# Mutating a nanobody against a bacterial four helix bundle protein

The target was a bacterial four helix bundle protein, or possibly one domain of it: MEVFKIFEGVSDWCWEAVSKWPRFAQDTLGRHLVTSADSVNANLVEGDGRYSDPDATKFFVIARGSAREARLWIRRAVKRNLVRGDEGERQIEAIHCGARFLNNLISYRRKSKNRNMVKESSATYSTQQHAEADPFAEVMD

The starting nanobody, numbered sequentially along its chain, was: QVQLVESGGGLVQPGRSLRLSCAASGYLFGLASFAWYRQAPGKQRELVASISILGVTKYADSVKGRFTISRDNGKNTVYLQMNSLKPEDTAVYYCNVDGEGYWGQGTQVTVSS

Predicted structure:
């Protein structure tokens, strides 16, 4: 599964990187980074296990939020000289790739859950142009 | 829209194997879960096996240990490997996306002496 492997790679990199940090950084920023990175796939598994359940989509939304949080912590790790800039950018690019998949998955499931209901579906199409540059830019938290 | 084409059915003797294929057209293959259903003459359509987007499988009790569902996202194809076939497996087999939506023509599996 492509998206799972992407975030597994990000999680493994975060664990390896944080394991080399000074203890203070491990106990503060490192804890947040590892936790948020691991939460992406944990929530993917939870949503996947609830295939027929209307609640499945909210786990995918949580996974996307965790991916956005992991990106924040990587940027802070780069700013604090705990991670090289080029390494940080490669991981952020992987996070963006996975987040685009999550955006598509969330949209797909929302259409599936709502197909029996009459509703106005055209309201949000004008914001799609920004998703390719920053997949989190159009997310309403 | 997604198009589903089932193939691989046939007439076989009890104890033999068949492999069904479900070719899915459309760019959304990787975002969807898939299932095989079957319908025997005079009976309601029943779930046989399902596979999630992460590859988690589920099976009807009547086929556990004999049937294996799999997916190849690179080929946009879902498979059902059916081993140790029994006369009661005789049915039209249908591939389905997300447990609802489009039903194809199906593929006939007949198991008899």

All structures and binding changes described here were computed predictions, and none was measured in the lab.

## Trial 1: G55S+G99R

Two binder glycines were replaced, G55 in CDR2 and G99 in CDR3. Neither had a steady contact with the target. The G55S+G99R variant was predicted to be about as good a binder as the starting design, which remained the working design.

S55 found no partner, and R99 only grazed target Y51 and S52. The nanobody shifted and its Y27 came to rest on target Y125, with no evident benefit.

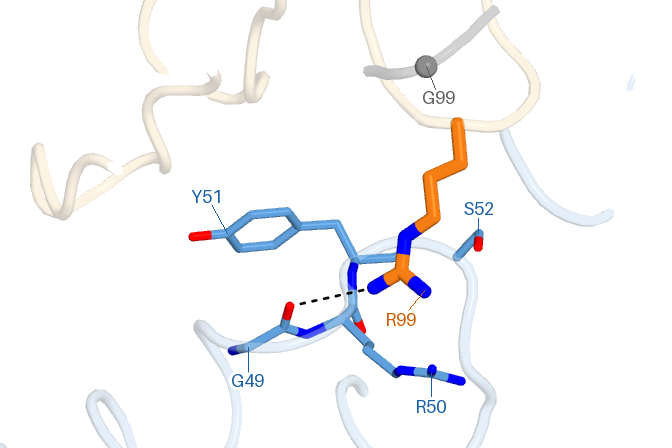
G99R near target G49, R50, Y51 and S52, with the old side chain in gray, the new one in orange and target residues in blue. These views use one predicted model apiece and draw its polar contacts as dashes; the text counts only contacts that most of the models share.

## Trial 2: A32P+S33D

These neighbors in CDR1 both lay against target tyrosines, A32 on Y108 and S33 on Y51. After A32P+S33D, the binder was expected to bind far more loosely, and both mutations were dropped.

The variant could not be placed reliably on the target. Proline may have distorted the loop, or aspartate may have been repelled by nearby acidic target residues.

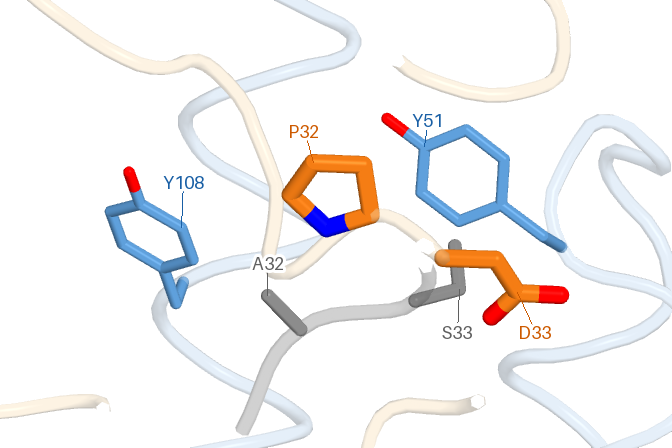
S33D and A32P with target Y51 and Y108.

## Trial 3: L28P+S33R+G99F

In CDR1, L28 brushed target Y108 and S33 rested on target Y51, while G99 in CDR3 had no lasting contact. Tighter binding was computed for L28P+S33R+G99F, and this variant became the working design.

P28 packed against target Y108. R33 formed a hydrogen bond to the backbone of target Y51 and a salt bridge with target D53, although it sat near the like charge of target R109. F99 made no steady contact. Target R109 also gained a hydrogen bond with the backbone of binder L31 and a salt bridge with binder D98, while binder I53 left target L105. Arginine's reach and charge plausibly helped, but the effects of the three mutations could not be separated.

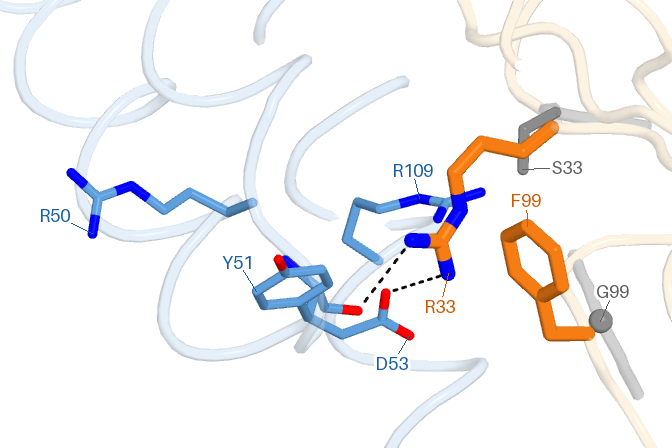
S33R and G99F with target R50, Y51, D53 and R109.

## Trial 4: L31M+G55K

L31 in CDR1 sat on a helical patch of target F101, N104, L105 and Y108, with its backbone bonded to target R109. G55 had no partner. With L31M+G55K, predicted binding stayed about where it was, and the working design was kept.

M31 covered the same patch without the backbone bond, and K55 made no steady contact. Binder R33, I53 and D98 gained packing, while D98 lost its salt bridge to target R109. Methionine, also hydrophobic and similar in size, appeared to be a fair substitute for leucine here.

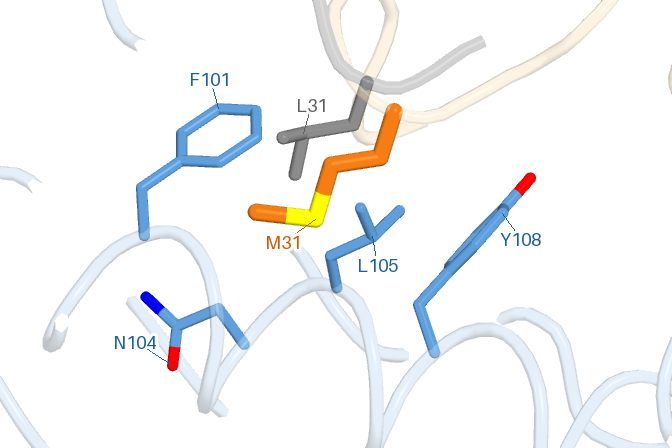
L31M with target F101, N104, L105 and Y108.

## Trial 5: G30V+A32R+E100G

In CDR1, G30 just reached target F101 and A32 lay on target Y108. E100 in CDR3 formed a salt bridge with target R115. The G30V+A32R+E100G variant was modelled as a worse binder than the working design and was discarded.

V30 packed against target F101 and R32 stayed on target Y108. However, G100 had no steady contact, and binder Y27 lost its hydrogen bond to target Y108. The missing salt bridge, a more flexible CDR3 or crowding at position 32 could each have contributed.

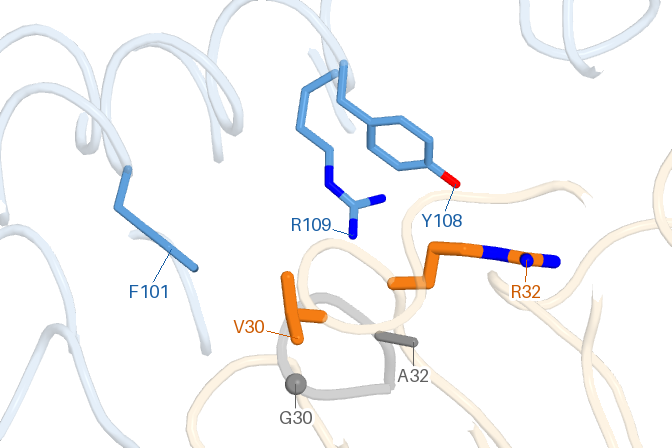
A32R and G30V with target F101, Y108 and R109.

## Trial 6: A32G+R33N+F99G

All three mutations shortened binder side chains. A32 had touched target Y108, R33 had bonded to target Y51 and D53, and F99 had no steady partner. After A32G+R33N+F99G, the binder was predicted to hold on far more loosely, so none was kept.

No dependable binding arrangement emerged. Asparagine lacks the charge for a salt bridge, and the added glycines may have loosened both loops, but there were no contacts to check these ideas against.

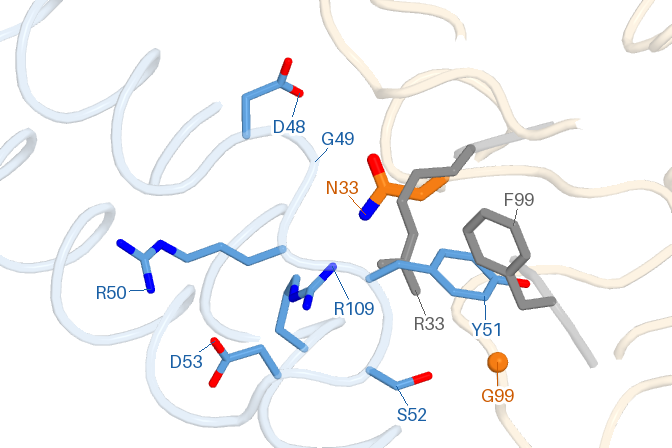
R33N and F99G with target residues including D48, Y51, D53 and R109.

## Trial 7: P28F+L54W

Binder P28 rested on target Y108. L54 in CDR2 nestled among target F4, L44, V45 and D48, with its backbone hydrogen-bonded to D48. The computed result for P28F+L54W was far weaker binding, and the working design stood.

Both aromatics found partners: F28 met target N104, Y108 and V118, and W54 met target V3, L44, D48, F101 and L105. W54 also bonded to the backbone of target L44, but its own backbone bond to D48 was gone. The nanobody moved, and its Y27 came off target Y108. The larger rings may have gained their contacts at the expense of the overall fit.

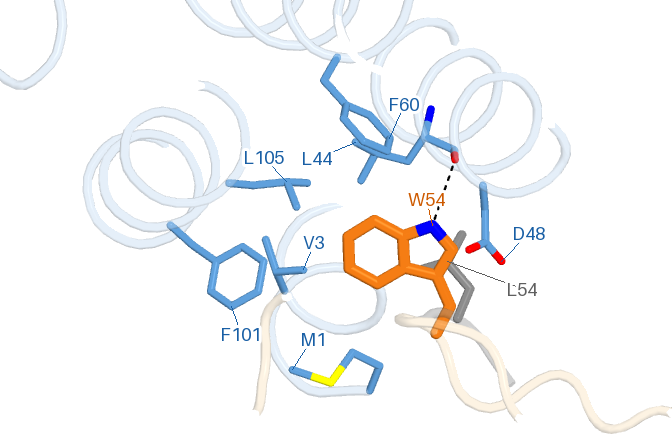
L54W with target residues including V3, L44, D48, F101 and L105.

## Trial 8: Y27F+L54F+V97S

Y27 in CDR1 packed against and hydrogen-bonded to target Y108, which V97 in CDR3 touched lightly. Binder L54 occupied its site by target F4, L44, V45 and D48. With Y27F+L54F+V97S, predicted binding went down, and the variant was set aside.

F27 and S97 had no steady contacts, and F54 lay on target V3, L44 and D48 without the backbone bond. The nanobody shifted, gaining some packing on target Y51 and Y108 but losing polar links, including the salt bridge from binder R33 to target D53. As in trial 7, an aromatic at position 54 coincided with displacement, though it was not tested alone.

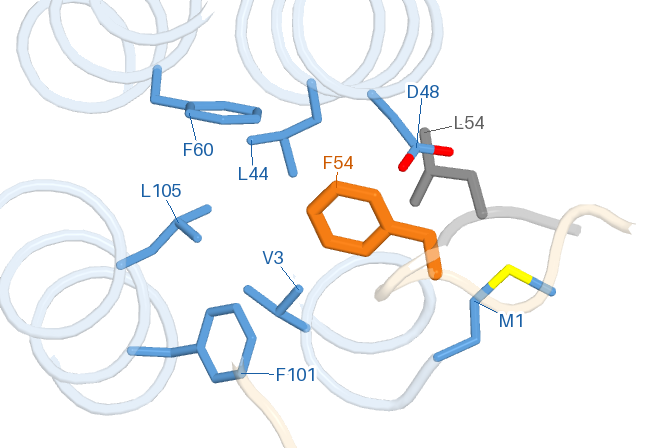
L54F with target residues including V3, L44 and D48.

## Trial 9: G55S

Binder G55, next to L54 in CDR2, had no regular contact with the target. The G55S variant was predicted to bind about as well as the working design and was not adopted.

S55 also lacked a partner, although binder P28 picked up a contact with target V118. Position 55 seemed to tolerate a side chain without making use of it.

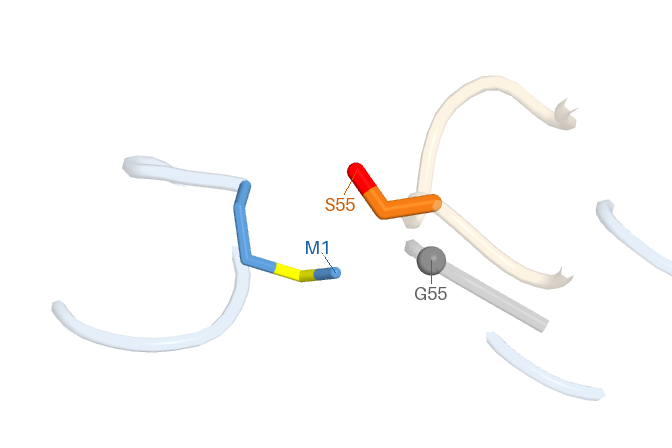
G55S with target M1.

## Trial 10: L31I+L54M

Both leucines were exchanged for hydrophobic residues of similar size. L31 had covered target F101, N104, L105 and Y108, and L54 had covered target F4, L44, V45 and D48. After L31I+L54M, far looser binding was expected, and the leucines stayed.

The variant had no reliable position on the target. Side-chain shape may matter as much as hydrophobicity at one or both sites, since isoleucine branches closer to the backbone and methionine is unbranched.

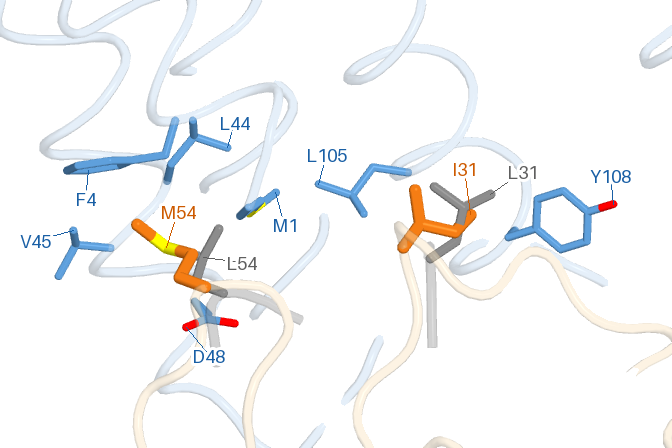
L31I and L54M with target residues including F4, L44, V45, D48, L105 and Y108.

## Trial 11: S52T+G55S

In CDR2, binder S52 hydrogen-bonded to target D48, and G55 was unengaged. S52T+G55S gave tighter computed binding, and both mutations entered the working design.

T52 kept the hydrogen bond and also packed against target D48, while S55 still had no partner. Binder R33 settled against target R109 and binder I53 against target L105, as binder L31 and D98 lost their polar links to R109. Because G55S alone had been neutral, S52T was the likely source of the gain. Threonine retains the hydroxyl and adds a methyl group, which may have made the fit snugger.

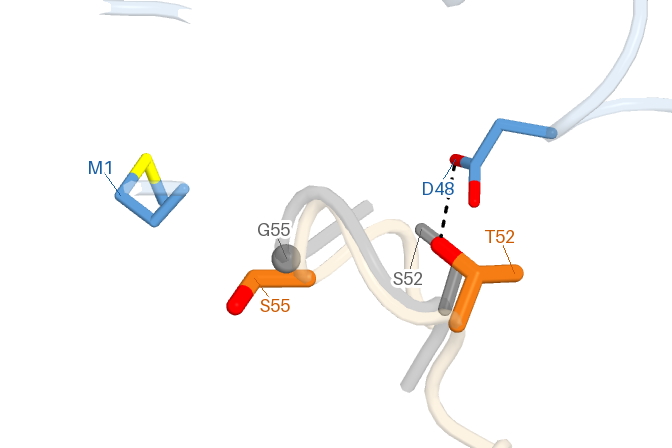
S52T and G55S with target M1 and D48.

## Trial 12: G30A+V56R+F99R

Binder G30 grazed target F101, V56 in CDR2 grazed target D48, and F99 by now lay against target Y51. Modelled binding fell with G30A+V56R+F99R, and the mutations were not carried forward.

A30 still hardly reached target F101. R56 formed a salt bridge with target D48 and bonded to the backbone of target V45, while R99 lay on target Y51 and bonded to its backbone. The polar links to target R109 returned, but binder A32, R33 and I53 lost packing. The new polar bonds may not have made up for that poorer fit.

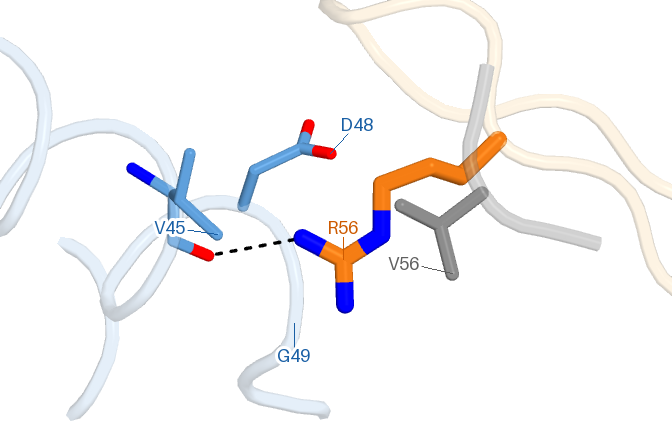
V56R with target V45, D48 and G49.

## Trial 13: F99R

This trial changed only binder F99, whose ring rested on target Y51. The F99R variant was predicted to be a worse binder than the working design, so phenylalanine was retained.

R99 kept the contact with target Y51 and added a hydrogen bond to its backbone, and the backbone of binder L31 again bonded to target R109. These contacts did not explain the decline. An aromatic ring may suit the tyrosine better than a charged group that must shed water to approach it.

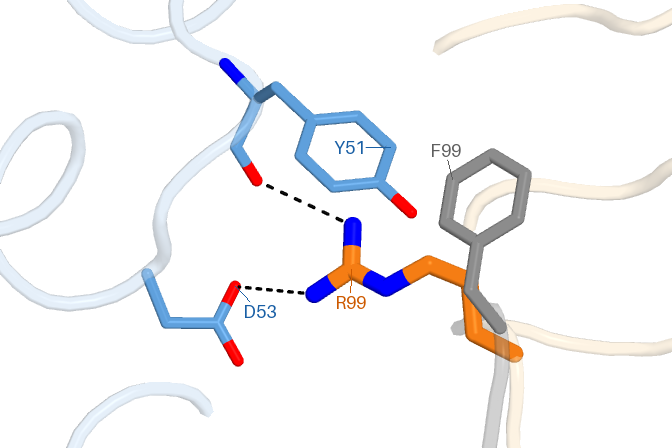
F99R with target Y51 and D53.

## Trial 14: R33Y

Binder R33 bonded to the backbone of target Y51, paired with target D53 and leaned on target R109. After R33Y, the binder was expected to bind more loosely, and the mutation was rejected.

Y33 packed against target Y51 and hydrogen-bonded to the side chain and backbone of target D48, and the nanobody shifted. The new bonds probably could not replace the salt bridge, which supported the value of a long, positive side chain here.

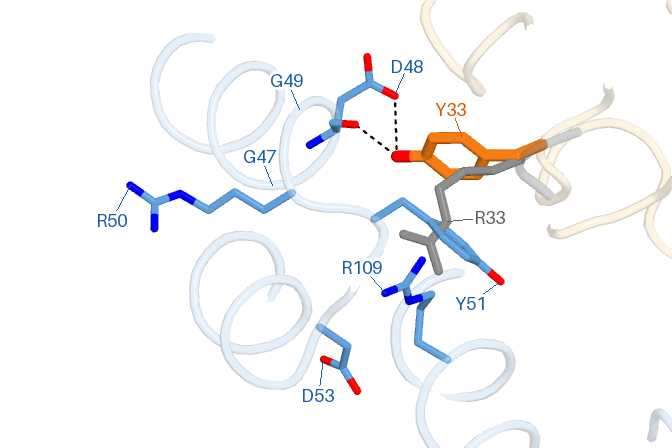
R33Y with target residues including D48, Y51, D53 and R109.

## Trial 15: L54I+F99R

Binder L54 touched target M1, F4, V45 and D48, with its backbone bonded to D48, and binder F99 lay on target Y51. Far weaker binding was computed for L54I+F99R, leaving the working design unchanged.

I54 kept target F4, V45 and D48 but lost M1 and the backbone bond. R99 stayed on target Y51. In CDR1, P28 and A32 came off target Y108, and R33 lost its bond to target Y51. The drop exceeded that for F99R alone, suggesting that isoleucine's branching fitted poorly at position 54.

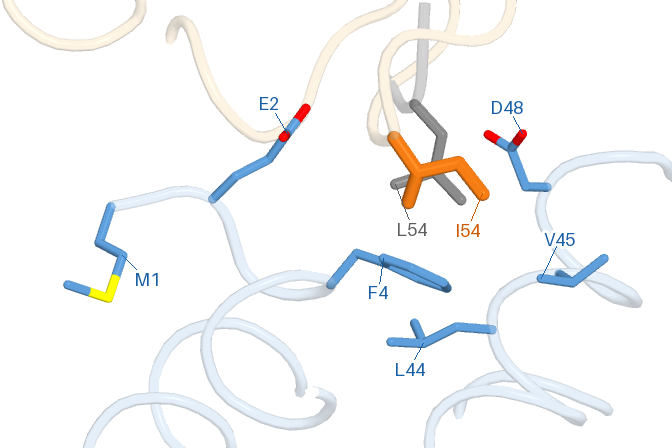
L54I with target residues including M1, F4, L44, V45 and D48.

## Trial 16: L31F+I53L+D98F

One residue changed in each CDR. L31 sat on target F101, N104, L105 and Y108, and I53 touched target L105 while its backbone bonded to target D48. D98 packed against and hydrogen-bonded to target Y108. With L31F+I53L+D98F, predicted binding dropped steeply, and all three were discarded.

No trustworthy complex was obtained. Two new rings may have crowded the area around target Y108, and phenylalanine cannot supply aspartate's hydrogen bond, but no single mutation could be blamed.

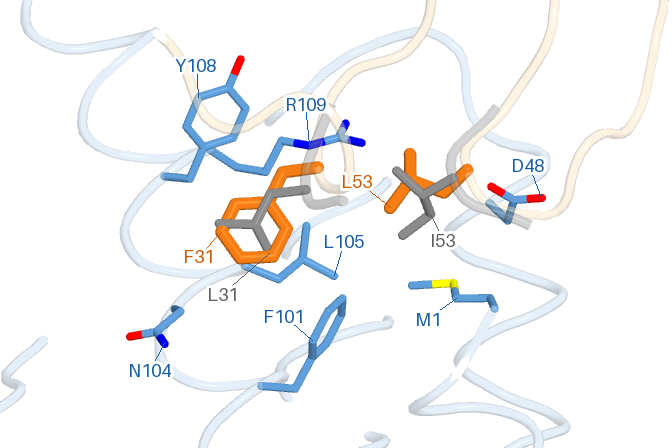
L31F and I53L with target residues including D48, F101, N104, L105 and Y108.

## Trial 17: V56R

Binder V56 made only glancing contact with target D48. The V56R variant was modelled as a poorer binder than the working design, and valine stayed.

R56 formed a salt bridge with target D48, and binder L31 and D98 regained their polar links to target R109, so the contacts offered no clear cause. Target D48 was already bonded to binder residues 52 to 54, and another partner may not have repaid the cost of immobilizing and desolvating an arginine.

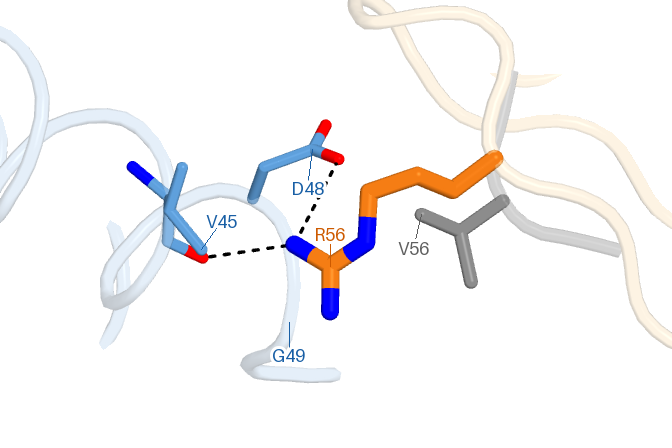
V56R with target V45, D48 and G49.

## Trial 18: Y27F

This mutation removed the hydroxyl from binder Y27, which had hydrogen-bonded to target Y108 and packed against it. After Y27F, the binder was predicted to bind tighter, and the variant became the working design.

F27 only skimmed target Y108, so the contacts did not account for the gain. Releasing the hydrogen bond may have let CDR1 sit more comfortably. The result also suggested that the decline in trial 8 owed more to L54F or V97S.

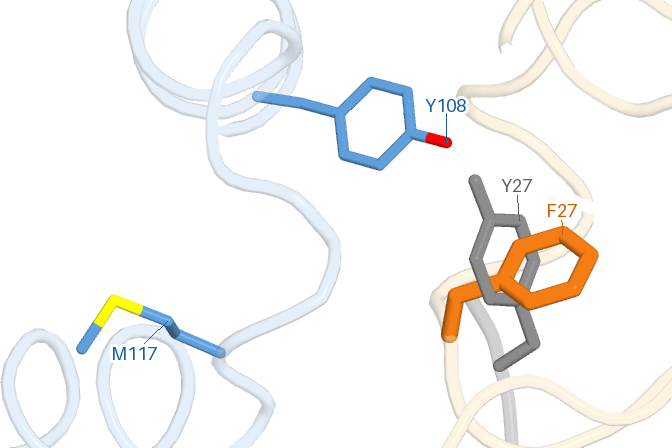
Y27F with target Y108 and M117.

## Final design: Y27F+L28P+S33R+S52T+G55S+G99F

The best design combined the mutations from trials 3, 11 and 18. It was predicted to bind far better than the starting nanobody, and its interface was modelled with confidence.

Its sequence was: QVQLVESGGGLVQPGRSLRLSCAASGFPFGLARFAWYRQAPGKQRELVASITILSVTKYADSVKGRFTISRDNGKNTVYLQMNSLKPEDTAVYYCNVDFEGYWGQGTQVTVSS

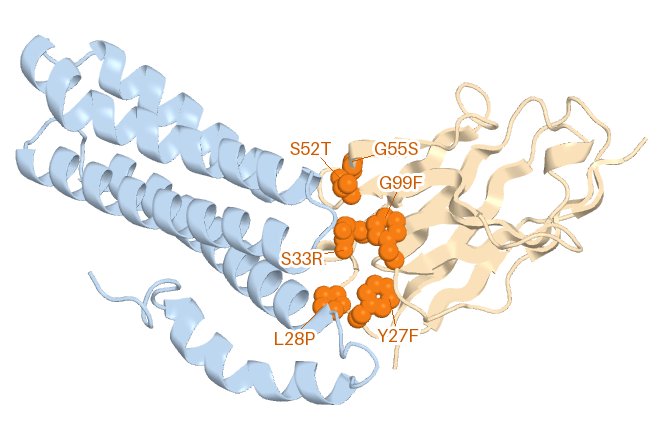
The whole final complex, with the target in pale blue, the binder in pale orange and the side chains that differ from the start as orange spheres.

## What the predictions favored against this target

On the target helix carrying F101, N104, L105 and Y108, the predictions favored leucine at binder position 31, with methionine apparently tolerated. Compact binder residues P28 and A32 and a hydrogen-bonding D98 surrounded target Y108. At binder position 27, phenylalanine did better than tyrosine despite making less contact.

Around target D48, the favored CDR2 offered threonine at 52 and backbone hydrogen bonds from I53 and L54, with the leucine fitted against target F4, L44 and V45. Every variant that replaced L54 fared worse, although each carried other mutations too. Binder position 55 appeared permissive.

Near target Y51 and D53, the preferred binder residues were arginine at 33, which reached both, and phenylalanine at 99, which lay against the tyrosine.

The predictions argued against replacing binder R33 or putting arginine in place of V56 or F99. With less certainty, they also disfavored changing A32, or placing aromatic or beta-branched side chains at 31 and 54. Extra hydrogen bonds and salt bridges often accompanied weaker predicted binding, so preserving the fit of CDR1 and CDR2 appeared to matter more than adding contacts.